# Substitutions in a nanobody against a Pandoraea oxalativorans thioesterase domain-containing protein

The target was a thioesterase domain-containing protein from Pandoraea oxalativorans.

Target sequence: MAIVFAFTYKGFRMLCTALPETGGGFRATAQISSLTPGVSHDDRVITVHGGVYVKGPAAIEGAASLARMWVDAHPTK

Starting nanobody, numbered sequentially: QVQLVESGGGLVQAGGSLRLSCAASGSILRIYEMGWYRQAPGKQREVVATSILADITEYADSVKGRFTISRDNDKNTVDLQMNNLKPEDTADYYCRAVIELGIDDFRAYWGQGTQVTVSS

Predicted starting complex, target first:
């Protein structure tokens, strides 16, 4: 069963997903997008991959941490 | 490419109801997230309600119990039923979608916005 946690961080929308793997565990990913339309030339959604975790909540926490790190390294100008 | 078209805004008395509708059209592999944001004069744009993946929904605390989001995956539409409207719900409402165009190729799209005005 997929677990989702969504939030806003420093003007970015973060969608963290933990998807069950066939072999066990949960694959962590995050989709990161700006909430400021037309301010940047980049409408793309950034995907970060956090690997596989034993438990879904841990996968969410890992995805969220990676997403915040990405945002902190790419400040809005 | 992809367009989001909103409808349903307007002027309503406090305590009233409105239904917003948004339709996504174009070349779409999958809609990952589709929902509603709002921006009141002098305030930042905030999330109101979103539909994520097939059946996950999230609501802002200020609208829980009053607003209901519903999604039609066959028509690529998302509707927002707004009940018991309050003057503080007055804002421009924007449809937003995160759409998968291909493997690891996601894009975010905004609608043009529709004004909701709730008079006291």
């Amino acid at each position: 069963m997929a677990i989702v946690f969504a939030f806003t961080y420093k003007g970015f929308r973060m969608l963290c997903t933990a998807l069950p793997e066939t072999g066990g565990g949960f694959r962590a990913t995050a989709q990161i997008s700006s909430l400021t339309p037309g301010v940047s030339h980049d409408d793309r959604v950034i995907t970060v991959h956090g690997g596989v975790y034993v438990k879904g909540p841990a996968a969410i926490e890992g995805a969220a941490s990676l997403a915040r790190m990405w945002v902190d390294a790419h400040p809005t100008k | 490419q992809v367009q989001l078209v909103e409808s349903g805004g307007g002027l309503v008395q406090a305590g009233g109801s409105l239904r917003l509708s948004c339709a996504a059209s174009g070349s779409i592999l999958r809609i990952y997230e589709m929902g509603w944001y709002r921006q009141a004069p002098g305030k930042q744009r905030e999330v109101v309600a979103t539909s994520i993946l097939a059946d996950i929904t999230e609501y802002a605390d200020s609208v829980k119990g009053r607003f209901t989001i519903s999604r039609d995956n066959d028509k690529n539409t998302v509707d927002l039923q707004m009940n018991n409207l309050k003057p503080e719900d007055t804002a421009d409402y924007y449809c937003r979608a995160v759409i998968e165009l291909g493997i690891d190729d996601f894009r975010a799209y905004w609608g043009q916005g529709t004004q909701v005005t709730v008079s006291s």

All structures and binding effects were computed with a model rather than measured.

## E33W/L53Q

The starting nanobody was the first template, the running best against which mutants were compared. Its E33 (CDR1) formed a salt bridge with target R13 and lay against target L15, while its L53 (CDR2) touched target V4. The mutant was predicted to bind far worse and could not be placed reliably. Losing the acidic partner of R13 was a plausible cause, although the substitutions were not separated here.

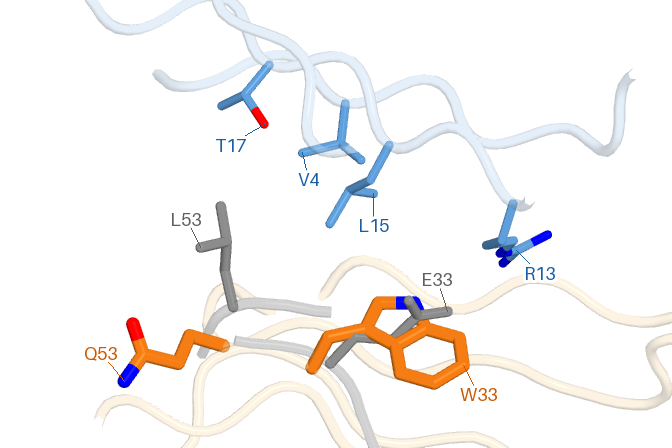
E33W/L53Q laid onto the template's pose near target V4, R13, L15 and T17, with old side chains gray, new ones orange and target residues blue. Each close-up shows one of several predicted models, with close polar atoms joined by dashes; the text follows the consensus of the predictions, so the two can differ.

## R96K/F106L

In CDR3, R96 hydrogen-bonded to target S33 and the S34 backbone and rested on L35. Nanobody F106 packed against target Q31 and V45, sharing a backbone hydrogen bond with the latter. Predicted binding was worse. K96 kept only the S33 bond, L106 lost Q31, and nanobody Y32 lost its bond to target T17. Either smaller side chain could have loosened the fit.

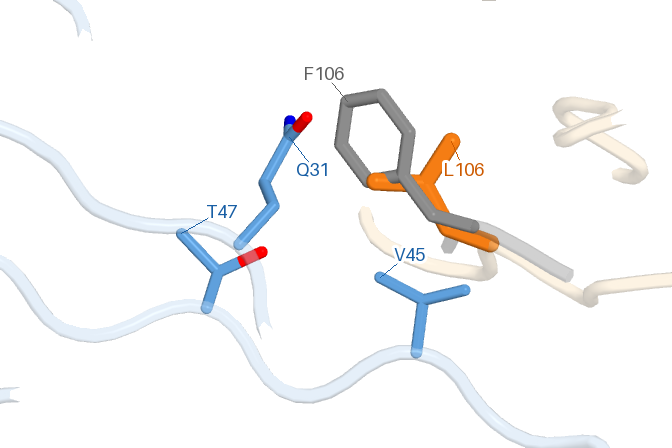
F106L beside target Q31, V45 and T47.

## F106H/A108G

Nanobody F106 and A108 made backbone hydrogen bonds to target V45 and D43, respectively. The model predicted worse binding and found no dependable pose. Histidine's polarity or glycine's flexibility may have unsettled this part of CDR3.

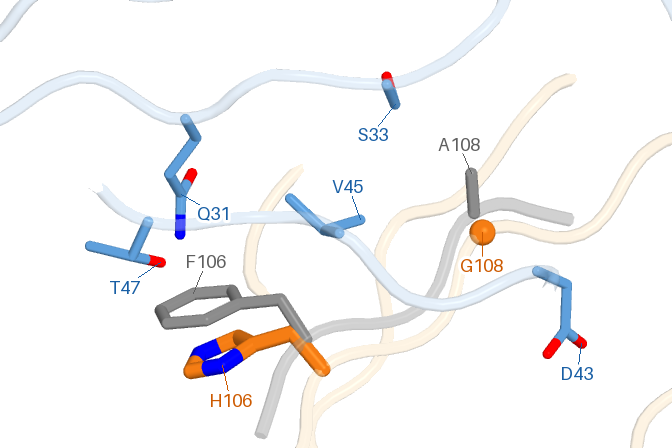
F106H/A108G near target Q31, S33, D43, V45 and T47.

## A108F

Nanobody A108 engaged the target only through its backbone bond to D43. With phenylalanine, predicted binding was essentially unchanged. F108 kept that bond and packed against target S33, S34 and D43 through V45, while nanobody R107 gained a salt bridge to D43. These added contacts did not explain the lack of benefit, and A108 stayed.

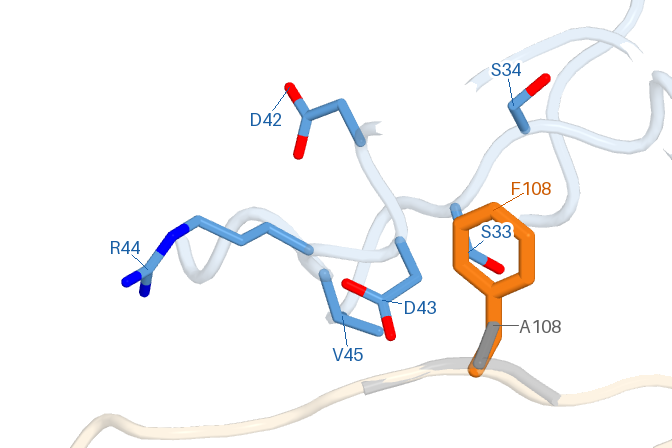
A108F among target S33, S34, D42, D43, R44 and V45.

## F106Y/A108T

The template's F106 covered target Q31 and V45, and its A108 paired with the D43 backbone. This mutant was predicted to bind worse. Without a trustworthy pose, the cost could not be assigned to tyrosine's hydroxyl or threonine's branched side chain.

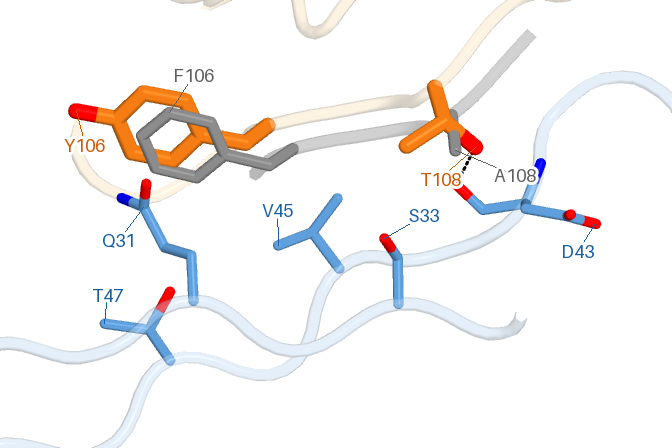
F106Y/A108T near target Q31, S33, D43, V45 and T47.

## E33Q/F106Y

Nanobody E33 paired with target R13, while F106 rested on target Q31 and V45. Far worse binding was predicted, with no reliable pose. Glutamine resembles glutamate in shape but lacks its charge, making the salt bridge a suspect, though both sites had changed.

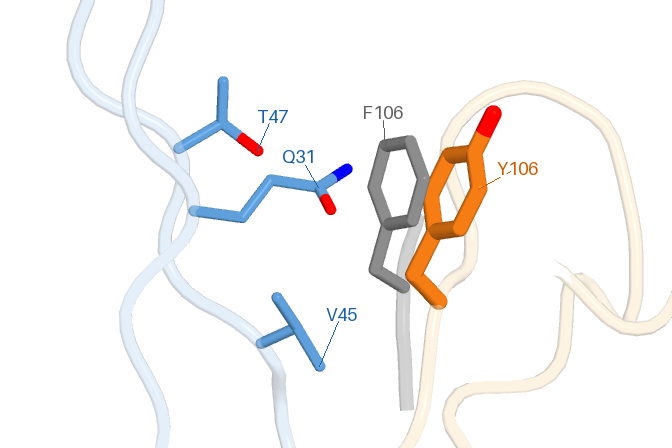
F106Y beside target Q31, V45 and T47.

## E33Q

Here only E33, the nanobody's contact with target R13 and L15, was replaced. The mutant was predicted to bind far worse, and its placement was uncertain. E33Q was therefore sufficient for a large loss, suggesting that R13 needed a negative charge opposite it.

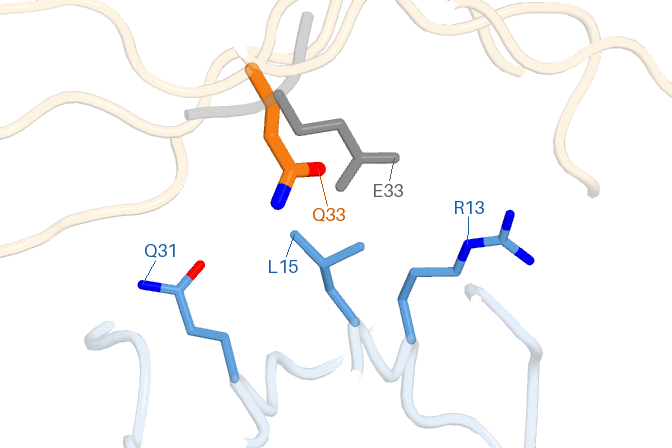
E33Q near target R13, L15 and Q31.

## R96Y

Nanobody R96 reached target S33, S34 and L35. Tyrosine made predicted binding far worse and left no convincing pose. A rigid ring with one hydroxyl probably could not reproduce the hydrogen bonds of arginine's flexible, forked side chain.

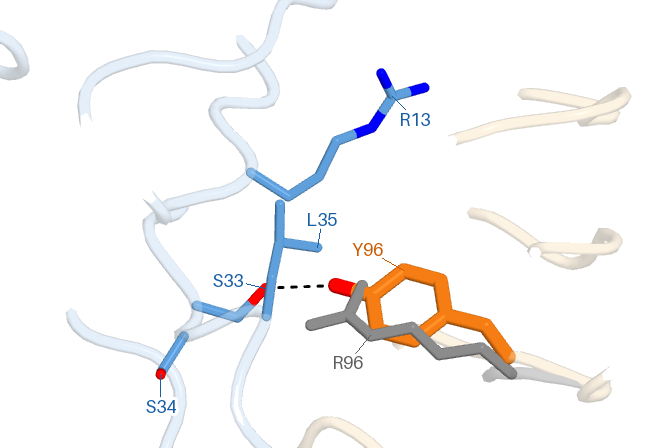
R96Y near target R13, S33, S34 and L35.

## R96V

Valine replaced the same arginine, which bonded to target S33 and S34 and leaned on L35. This mutant was also predicted to bind far worse, with its pose unresolved. Valine is short and has no side-chain donor, so the position appeared to need both reach and hydrogen bonding.

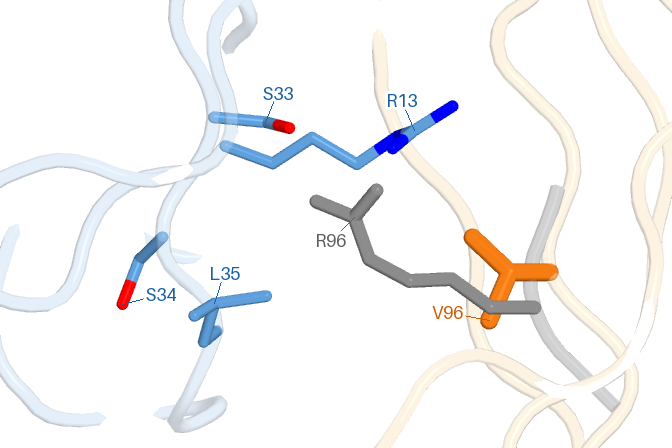
R96V near target R13, S33, S34 and L35.

## Y32L

In CDR1, Y32 packed against target L15 and Q31 and hydrogen-bonded to T17. The leucine mutant was predicted to bind better and became the template. L32 kept the packing without the hydrogen bond. Elsewhere, nanobody R107 gained a salt bridge to target D42, which nanobody Y109 now touched too. A smaller hydrophobic residue may have let the whole nanobody settle more favorably.

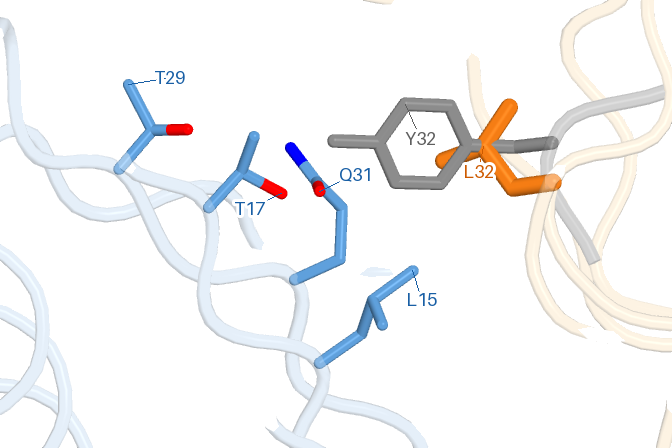
Y32L beside target L15, T17, T29 and Q31.

## A54Y

A54, in CDR2, had no consistent contact with the target. Better binding was predicted with tyrosine, which was carried into the template. Y54 lay against target A2 and V4, probably burying nonpolar surface that alanine was too short to reach.

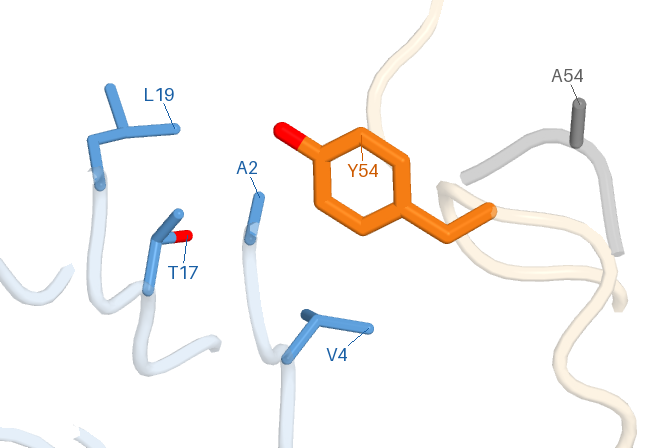
A54Y near target A2, V4, T17 and L19, with the previous nanobody laid onto the new pose.

## I52L/I56V

Both CDR2 isoleucines touched target V4. The pair of substitutions was predicted to bind better, giving a new template. L52 reached target A6 and L15 as well as V4, V56 stayed on V4, and nanobody Y54 extended to target I3. Reshaping these side chains seemingly improved the hydrophobic fit, but neither could be credited alone.

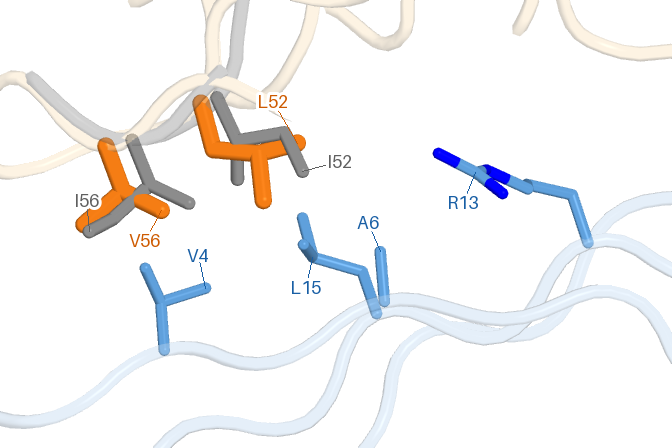
I52L/I56V near target V4, A6, R13 and L15.

## V98D

V98, in CDR3, only grazed target S33 and V45. Aspartate was predicted to bind far worse. D98 just brushed V45, while nanobody R96 lost its bond to target S34 and moved close to the like-charged target R13. Nanobody L32 and Y54 also lost packing. An unpaired charge at the interface probably disturbed its neighbors, even though valine had made little contact.

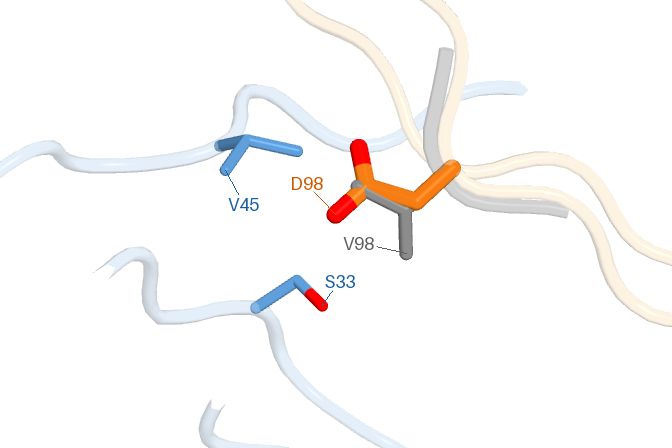
V98D beside target S33 and V45.

## L32N/L53V

Nanobody L32 packed against target L15 and Q31, and L53 by now scarcely reached target V4. The prediction was for worse binding. N32 traded its packing for a hydrogen bond to Q31, and V53 contacted V4 and L15. Nanobody Y54 and W110 gained packing, but E33 and T50 lost their bonds to target R13, and L52 left target A6. The weakened hold on R13 may have outweighed the gains, though either substitution could have caused it.

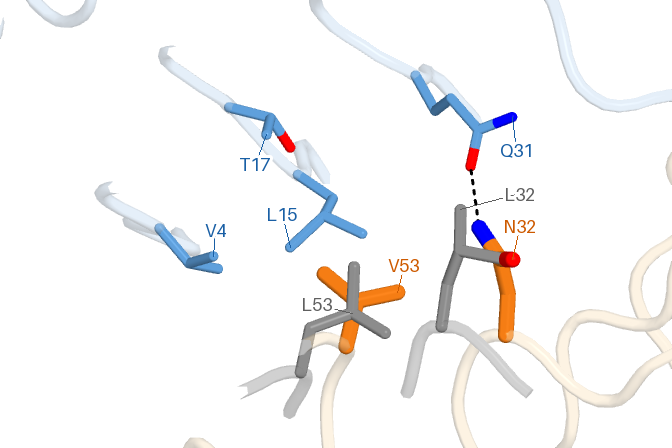
L32N/L53V near target V4, L15, T17 and Q31.

## A108N

The template's A108 shared a backbone hydrogen bond with target D43. Asparagine made predicted binding worse. N108 kept that bond, touched target S33 and bonded to the S34 backbone, which nanobody R96 released. R96 moved against target R13, which lost its bonds to nanobody E33 and T50. Asparagine apparently competed with R96 for S34 and upset the surrounding polar network.

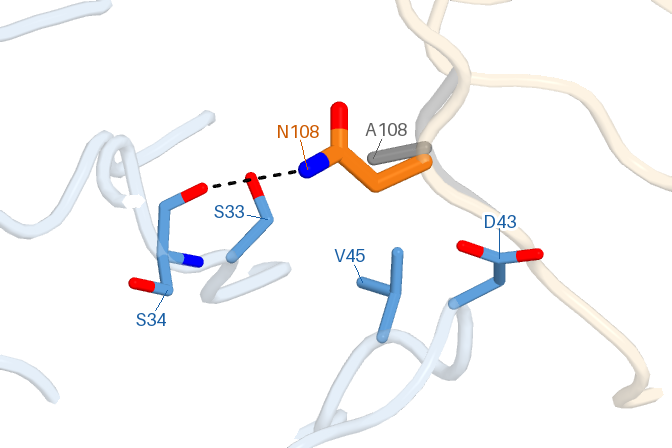
A108N beside target S33, S34, D43 and V45.

## Y109L

Y109, in CDR3, rested on target D42. Leucine left predicted binding about the same, so the template stood. L109 only skimmed target H41 and D42. Hydrogen bonds from nanobody T50 to target R13 and from F106 to target V45 disappeared, but so did a like-charge approach between nanobody R107 and target R44. These effects may have offset one another.

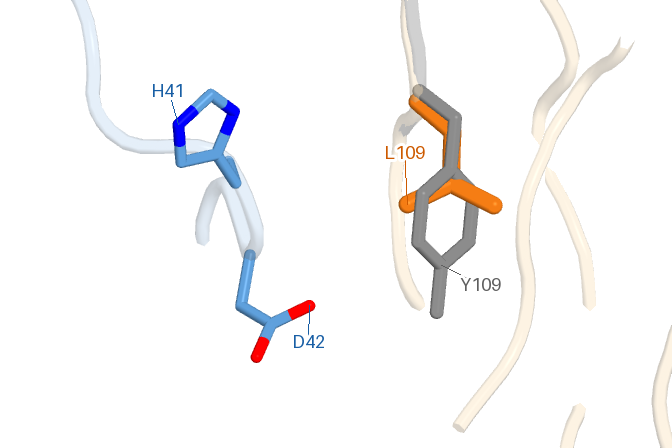
Y109L beside target H41 and D42.

## E33W

In this template, E33 both packed against target R13 and formed a salt bridge with it. Tryptophan alone was predicted to bind far worse, and no credible pose emerged. As with glutamine, the lost negative charge was the likely reason.

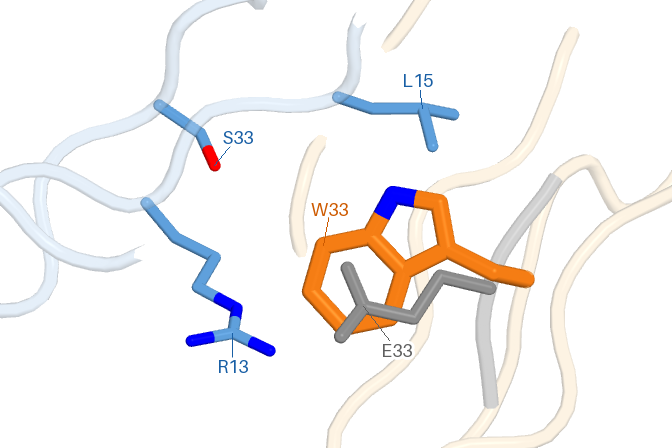
E33W near target R13, L15 and S33.

## F106Y

Nanobody F106 touched target Q31 and V45 and bonded to the V45 backbone. Predicted binding was comparable with tyrosine, and F106 was retained. Y106 kept both interactions with V45 but lost Q31. This tolerance pointed toward A108T and E33Q as the costly substitutions in the earlier pairs, although those used a different template.

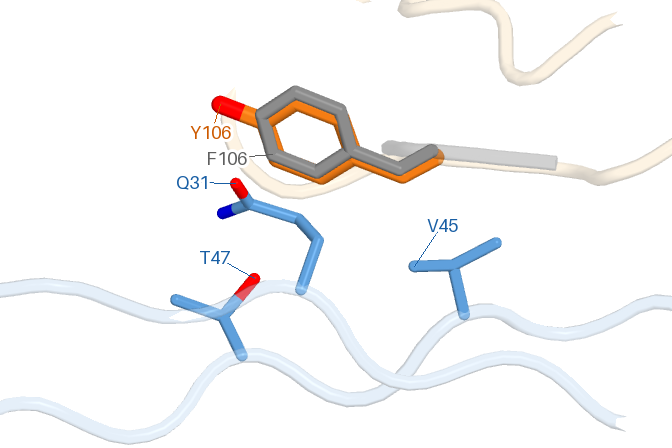
F106Y beside target Q31, V45 and T47.

## Overall best design

The best design carried Y32L/I52L/A54Y/I56V. It had a confidently modelled interface and was predicted to bind far better than the starting nanobody.

Final sequence: QVQLVESGGGLVQAGGSLRLSCAASGSILRILEMGWYRQAPGKQREVVATSLLYDVTEYADSVKGRFTISRDNDKNTVDLQMNNLKPEDTADYYCRAVIELGIDDFRAYWGQGTQVTVSS

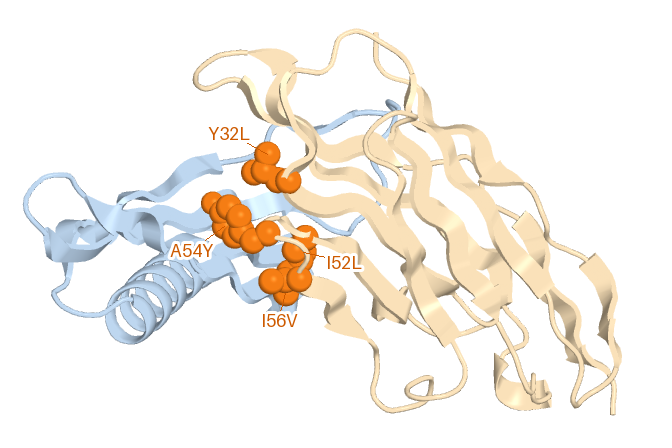
The final complex, with the target pale blue, the nanobody pale orange and side chains that differ from the start as orange spheres.

## What the predictions favored

The predictions favored an acidic residue at nanobody position 33, facing target R13, which nanobody Y37, T50 and E58 also engaged in the final model. They favored arginine at 96, bonding to target S33 and S34 and covering L35 alongside nanobody Y37 and W110. Uncharged replacements at either position brought large predicted losses.

Hydrophobic packing suited the target surface spanning A2, I3, V4, A6 and L15. The preferred nanobody residues were leucine at 32, tyrosine at 54, and leucine at 52 together with valine at 56.

In CDR3, positions 106 and 108 made backbone bonds to target V45 and D43, while R107 paired with target D42. Phenylalanine or tyrosine served at 106, alanine or phenylalanine at 108, and tyrosine or leucine at 109. The predictions argued against aspartate at 98, asparagine at 108, and new contacts gained at the expense of the network around target R13.